Mutations in a minibinder directed at an S-type pyocin domain-containing protein

The site on this S-type pyocin domain-containing protein posed a mixed chemical problem. Its helices and loops presented aromatic and small nonpolar side chains among acidic and basic ones, so a binder had to cover hydrophobic surface while accommodating charges of both signs. All structures and binding outcomes described here were computed by a prediction model, not measured.

Target sequence: MLSSPYGETNAKGKYSGRDYNSDKAGGPIQDLDWKTATIDREGVDKVKLHTGRFAESDANKIMIDRLEKILNGEMQPTDTDKRFYTHEIRELERYRNLGIKDGIIPDNQGDVWNNTHTATLEDYKINERNEPLYTPDAIQAAEEQAKREYL

Starting 94-residue minibinder: MSLLDRLVAELTPLDVFRFLRANGWELPSTMFLVDQYMKYRKERKNPESVDRHVHILKDKPLSELKRIALASPDPDEAMAALLVYVAKAKEAAQ

Folding the sequences together gives this model.
Amino acid sequence: MLSSPYGETNAKGKYSGRDYNSDKAGGPIQDLDWKTATIDREGVDKVKLHTGRFAESDANKIMIDRLEKILNGEMQPTDTDKRFYTHEIRELERYRNLGIKDGIIPDNQGDVWNNTHTATLEDYKINERNEPLYTPDAIQAAEEQAKREYL
Amino acid sequence: MSLLDRLVAELTPLDVFRFLRANGWELPSTMFLVDQYMKYRKERKNPESVDRHVHILKDKPLSELKRIALASPDPDEAMAALLVYVAKAKEAAQ
């Protein structure tokens, strides 16, 4: 078993297939359903709060712009929109359960993110390869961002 | 020229994006690590430490390299794992 600085990984996500530490994931796995999500202002503000702690991401900007249009009645949510929305909100809850202040990047960011991200996928029974959190346009934007920012 | 120097010369942030995605890495993980590598290329912190970890990690399986790249508390070890992973994935694709 391989060690991390905050303990060993001690579990493998049943749905996500990711290795993580279930004791440091901000609480036990829940049985949640993204399909029943109602996208509202409070939730979108939480998405913005949580995504905003990370490095600037064109992929996240695209997904957030989609959520704003959904709130304004300009388009209907897709399954991908609902998965992204619920995932970011639940991951924020797990950060808060770990005692991490909103907007703060912890010293062990990779470990914290891996554990909370994985547990959140498990909460919703998501295999991200089959049930993506990002639209194809958002994925393409991430690739273009990597190309642009390197050159 | 160290092994680290060769890896950095051969691997671009776009390589990181593309080969992680081709090997099934989730987009959030991919975006996180591309950002970390871009910062590393500019700052080149602790190159002797990172090179030492590259030598230790070069023969580890891809699954272990992925875990270390995402979860190691030692940023030098995490960076070395990422570079070794991407180099192996790139070589396998050729």

Each mutant was made from, and compared with, the baseline, meaning the best design at that point.

Predicted affinity after binder mutations E26→N and E64→R was greatly reduced, and the starting design remained the baseline. Loop residue E26 had formed a salt bridge with target R18, whereas E64 in helix 5 had no stable contact. The mutant could not be placed reliably on the target. Loss of the bridge was a plausible cause, but the two mutations were not separated.

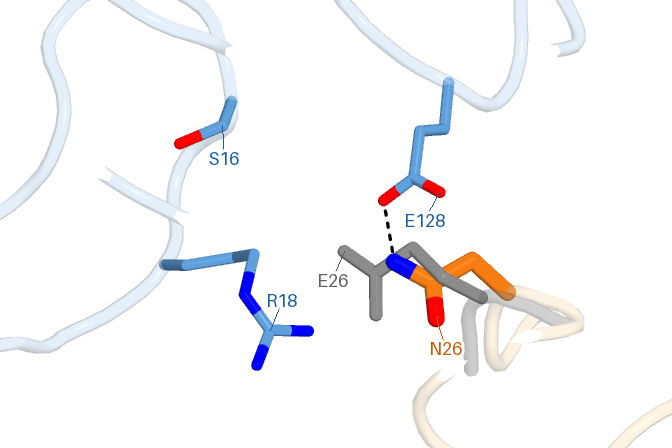
Binder E26→N with target S16, R18 and E128, showing the old side chain in gray, the new one in orange and target residues in blue. These views use one predicted model apiece and draw its polar contacts as dashes; the text follows the consensus of the predictions, so the two can differ.

On its own, E26→I lowered predicted binding and was not kept. Its binding geometry was uncertain. Neither isoleucine nor asparagine carries a charge, which suggested that pairing with target R18 outweighed any repulsion between binder E26 and nearby target E128.

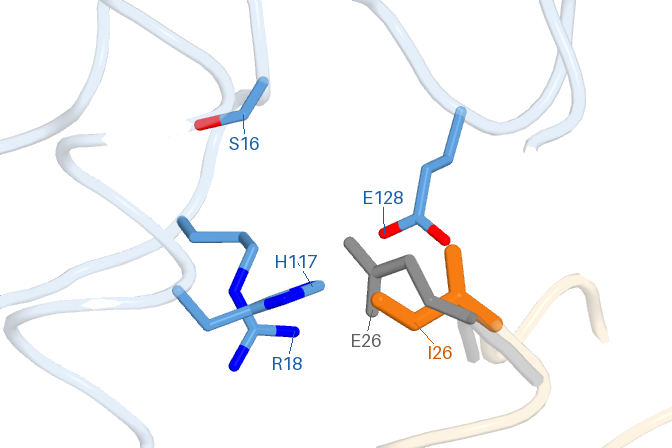
Binder E26→I with target R18, H117 and E128.

The outcome of L27→K with L70→E was a large predicted loss of binding, and both were discarded. L27 in binder helix 3 had rested against target Y134 and I139, while L70 in helix 5 had only grazed the target around W113. No dependable complex emerged, possibly because burying either new charge was costly.

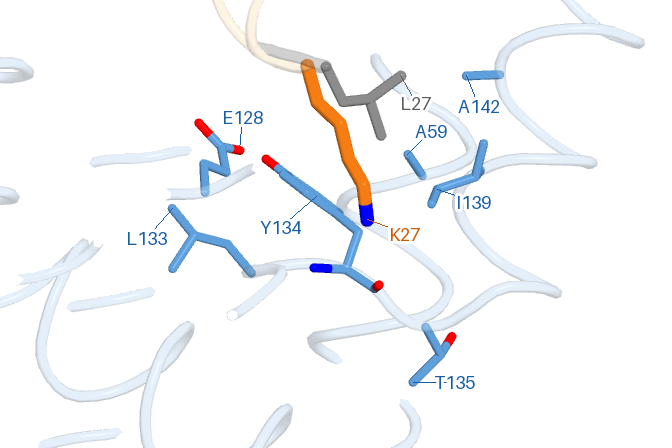
Binder L27→K, overlaid on the baseline pose, with target Y134 and I139.

The M31→D and R41→S mutant fell in the class of compromised predicted affinity and was dropped. In binder helix 3, M31 had contacted target Y134 and A142, and R41 had hydrogen-bonded to target Y150. The shorter polar replacements may have forfeited both interactions, although the mutant's placement was unresolved.

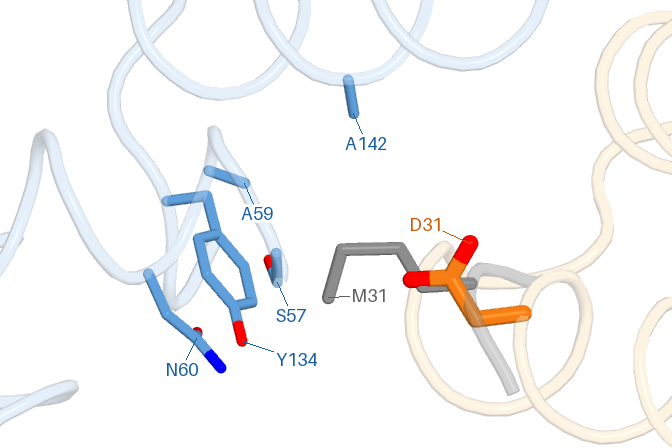
Binder M31→D with target A59, Y134 and A142.

The verdict on A71→L was roughly neutral for predicted binding, so the baseline stood. In binder helix 5, alanine had brushed target D111, and leucine instead lay against target D19. A nonpolar group presumably gained little from meeting an acidic residue.

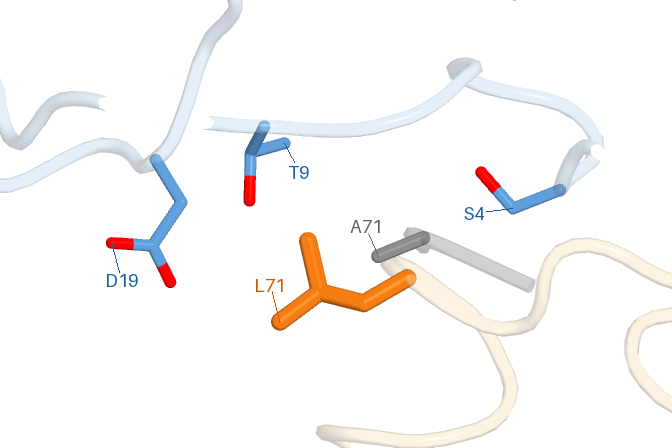
Binder A71→L with target S4, T9 and D19, the old binder overlaid on the new pose.

In the modelled complex, E64→Q with R67→F was about affinity-neutral and was not adopted. Neither helix 5 position had engaged the target consistently. Binder F67 now met target D19, Q64 skimmed target P5 and Y6, and binder E77 also reached Y6. These added contacts brought no evident benefit.

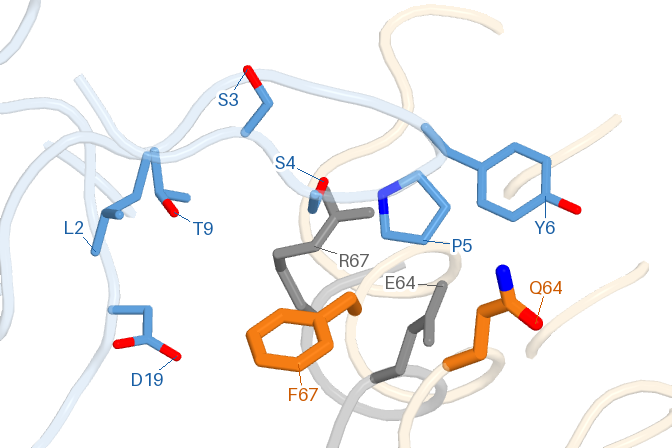
Binder R67→F and E64→Q with target P5, Y6 and D19.

Computed affinity after L27→W and P73→M was sharply reduced, and neither was retained. Binder P73, in a loop, had made only glancing contact with target S4 and P5. Tryptophan may have been too bulky for the leucine's place beside target Y134 and I139, but the mutant had no reliable pose and losing the proline could also have mattered.

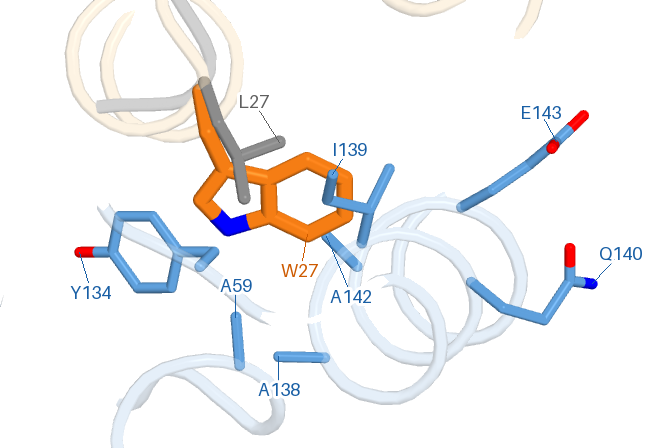
Binder L27→W, overlaid on the baseline pose, with target Y134, I139 and A142.

Alone, L27→R greatly lowered predicted binding and was rejected. The complex was again poorly defined, and this time the effect belonged to binder position 27. Together with the lysine and tryptophan mutants, it suggested that target Y134 and I139 suited a nonpolar side chain of moderate size.

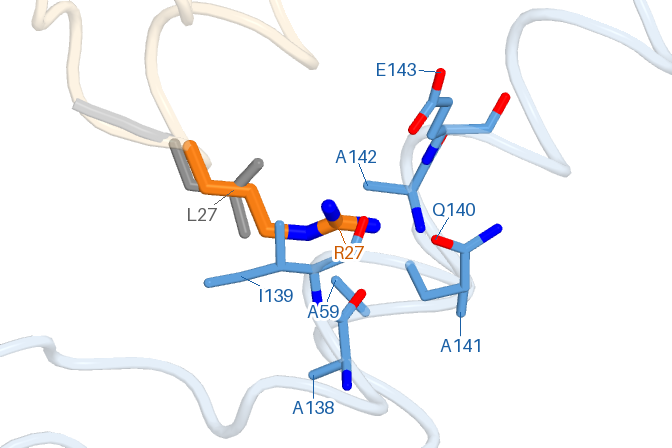
Binder L27→R, overlaid on the baseline pose, with target I139, A142 and E143.

The result of F17→K was a large loss of predicted binding, leaving the baseline unchanged. F17 in binder helix 2 had lain across target A142, E143 and A146. Alanines leave a shallow nonpolar patch on a helix, which charged lysine probably covered poorly, though no trustworthy pose was obtained.

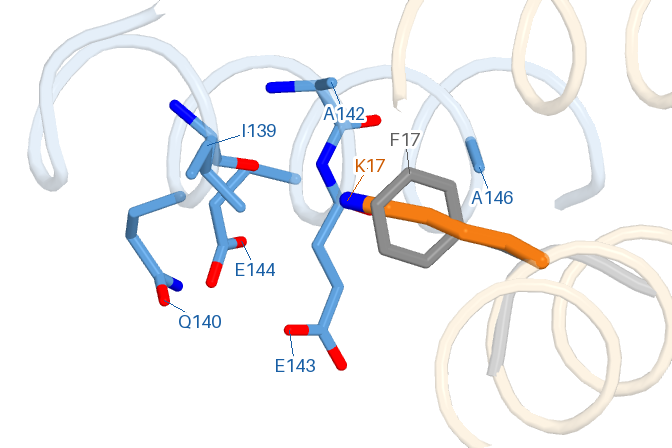
Binder F17→K, overlaid on the baseline pose, with target A142, E143 and A146.

Predicted affinity for E77→Q was classed as greatly improved, and this mutant became the baseline. The glutamate in binder helix 6 had lacked a persistent contact, whereas glutamine settled against target Y6. Binder M38 also gained contact with target A146. A neutral amide is easier to desolvate than a carboxylate, which may have helped, but these contacts did not fully explain so large a change.

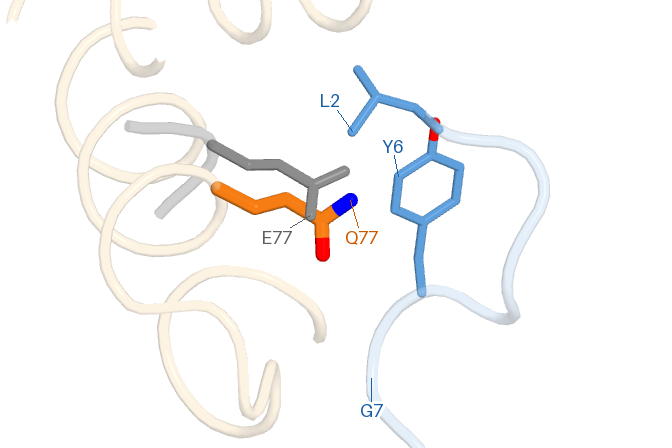
Binder E77→Q with target L2, Y6 and G7.

P28→V was judged strongly destabilizing for modelled binding and was set aside. The proline, early in binder helix 3, had touched target W113, H117, E128 and Y134. Valine kept all but E128, a modest difference that left the size of the loss unexplained. Its branched side chain may have suited the first turn of the helix poorly.

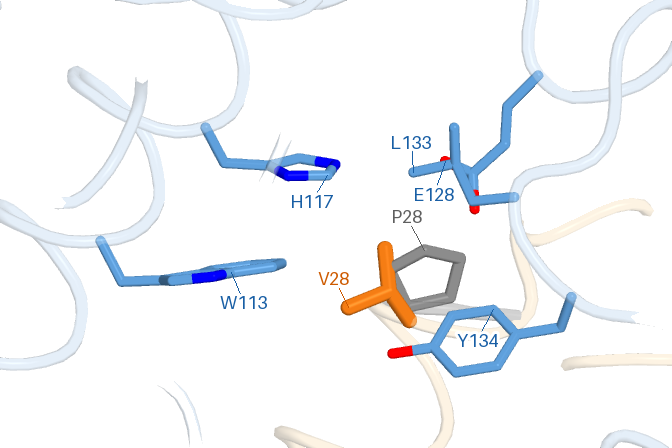
Binder P28→V with target W113, H117, E128 and Y134.

For the predicted complex, P28→D with K60→M was affinity-enhancing, and both joined Q77 in the baseline. Binder D28 stayed against target W113 and H117 and added a hydrogen bond to H117, although it left target Y134 and sat near the like charge of E128. Aspartate, like proline, is generally well suited to the start of a helix. Binder loop position 60, previously without a lasting contact, now met target M1.

Elsewhere, binder L14 and F17 engaged target Y150, with L14 making a hydrogen bond between the backbones. Binder T12 lost contact with Y150, L14 left target K147, and binder R18 lost its salt bridge to target E143. Neither mutation could be credited alone.

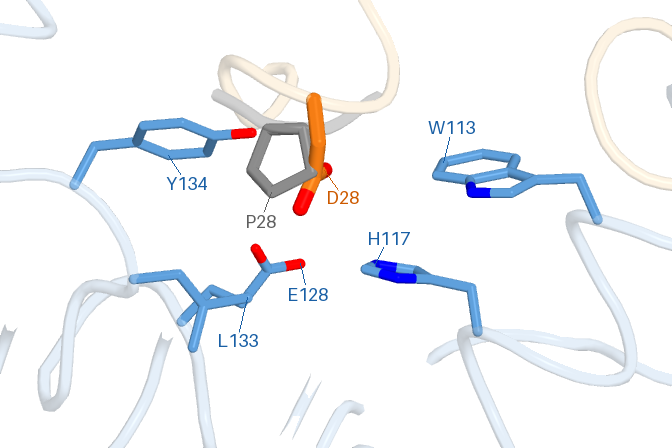
Binder P28→D with target W113, H117, E128 and Y134.

Expected affinity after R21→Y was much reduced, so arginine was retained. This residue in binder helix 2 went from skirting target I139 to resting on it. The bridge from binder R18 to target E143 returned, but binder L14 and F17 lost target Y150, including the backbone hydrogen bond. Closer local packing apparently came at the expense of more useful contacts.

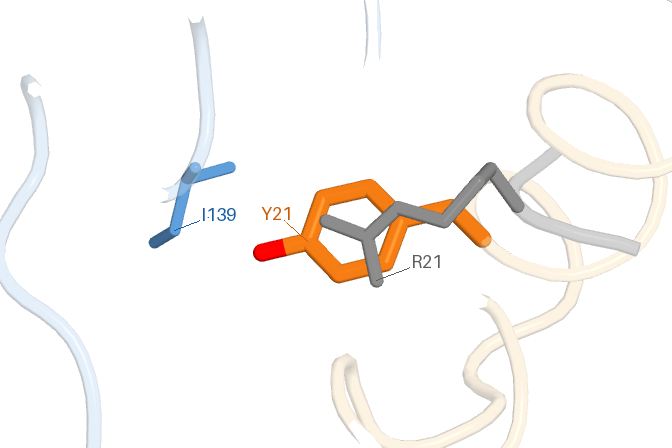
Binder R21→Y with target I139.

Together, F17→I and R18→W kept predicted binding about steady and were not carried forward. Binder F17 had contacted target A142, E143, A146 and Y150, of which isoleucine kept only E143. Binder R18 had lightly touched target K147, and tryptophan found no regular partner. The pose shifted, with binder P13 and L14 trading target Y150 for A146 and K147, which may have compensated. Unlike lysine earlier, a nonpolar replacement at position 17 was tolerated, at least in this pairing.

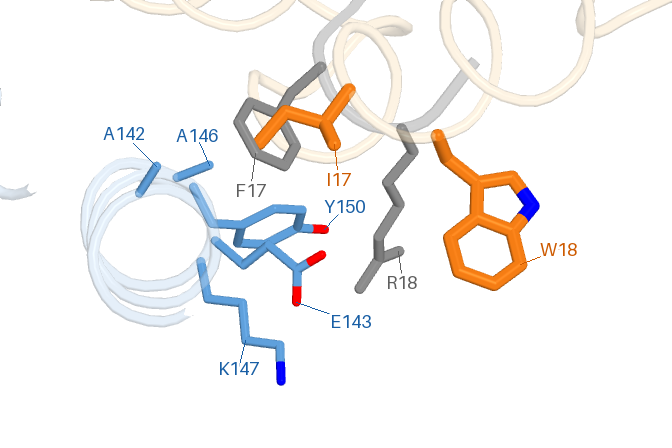
Binder F17→I and R18→W with target E143, A146, K147 and Y150.

The outcome of F32→P with A71→L was a large computed loss of binding, and the baseline was kept. Binder F32 had nestled among target F54, Q109, G110 and W113, while A71 had made only marginal contacts. The mutant gave no credible complex. Because A71→L had been neutral in the starting design, proline was the likelier cause, as it removed the aromatic ring and could have distorted helix 3.

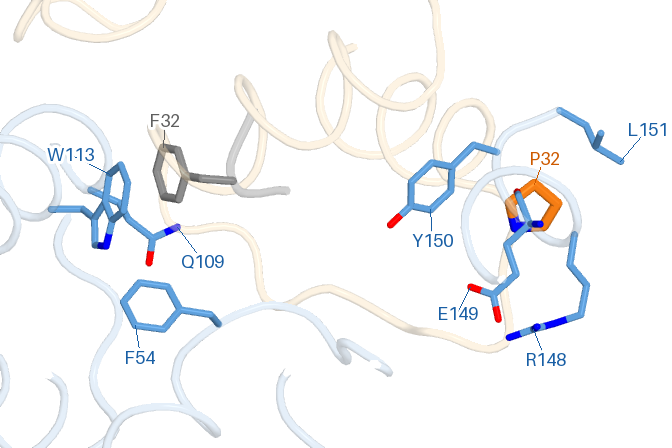
Binder F32→P, overlaid on the baseline pose, with target F54, Q109 and W113.

The verdict on L14→V was strongly destabilizing for predicted binding, and leucine stayed. In binder helix 2, L14 had contacted target A146 and Y150. Valine still touched Y150 but lost A146 and the backbone hydrogen bond, and binder F17 also parted from Y150. The shorter side chain probably seated the helix differently. New contacts from binder G24 to target R129 and binder M31 to target A142 did not appear to compensate.

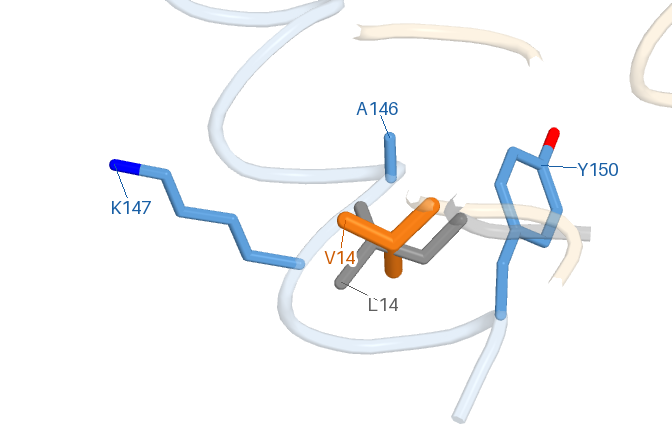
Binder L14→V with target A146, K147 and Y150.

The best design overall carried P28→D, K60→M and E77→Q. It was predicted to bind far better than the start, with a confidently modelled interface.

Final sequence: MSLLDRLVAELTPLDVFRFLRANGWELDSTMFLVDQYMKYRKERKNPESVDRHVHILKDMPLSELKRIALASPDPDQAMAALLVYVAKAKEAAQ

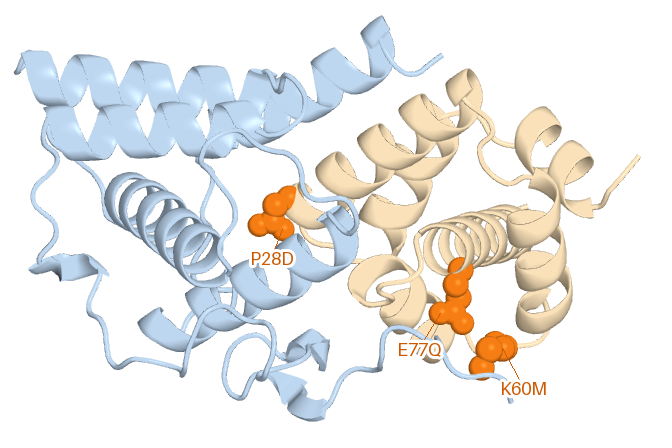
The final complex, with the target in pale blue, the binder in pale orange and side chains that differ from the start as orange spheres.

The predictions favored an interface carried mainly by binder helices 2 and 3. Helix 2 did best with leucine at 14, whose backbone bonded to target Y150, and a nonpolar residue at 17 along the target helix bearing A142 and A146. In helix 3 they favored leucine at 27 against target Y134 and I139 and, on evidence from paired mutations, methionine at 31 beside Y134, phenylalanine at 32 beside target F54 and W113, and aspartate at 28 bonded to target H117. At the edges they favored glutamate at binder position 26, finally paired with target R129, and neutral glutamine at 77, although its contact with target Y6 was not among those of the final interface. Binder M60 reached target M1, but its separate contribution was unknown.

The predictions argued against charge at binder position 27, lysine at 17, valine at 14 or 28, tyrosine at 21 and removal of the acid at 26, and probably against a bulky ring at 27 or proline at 32. Extra nonpolar contact with target D19 offered no predicted advantage.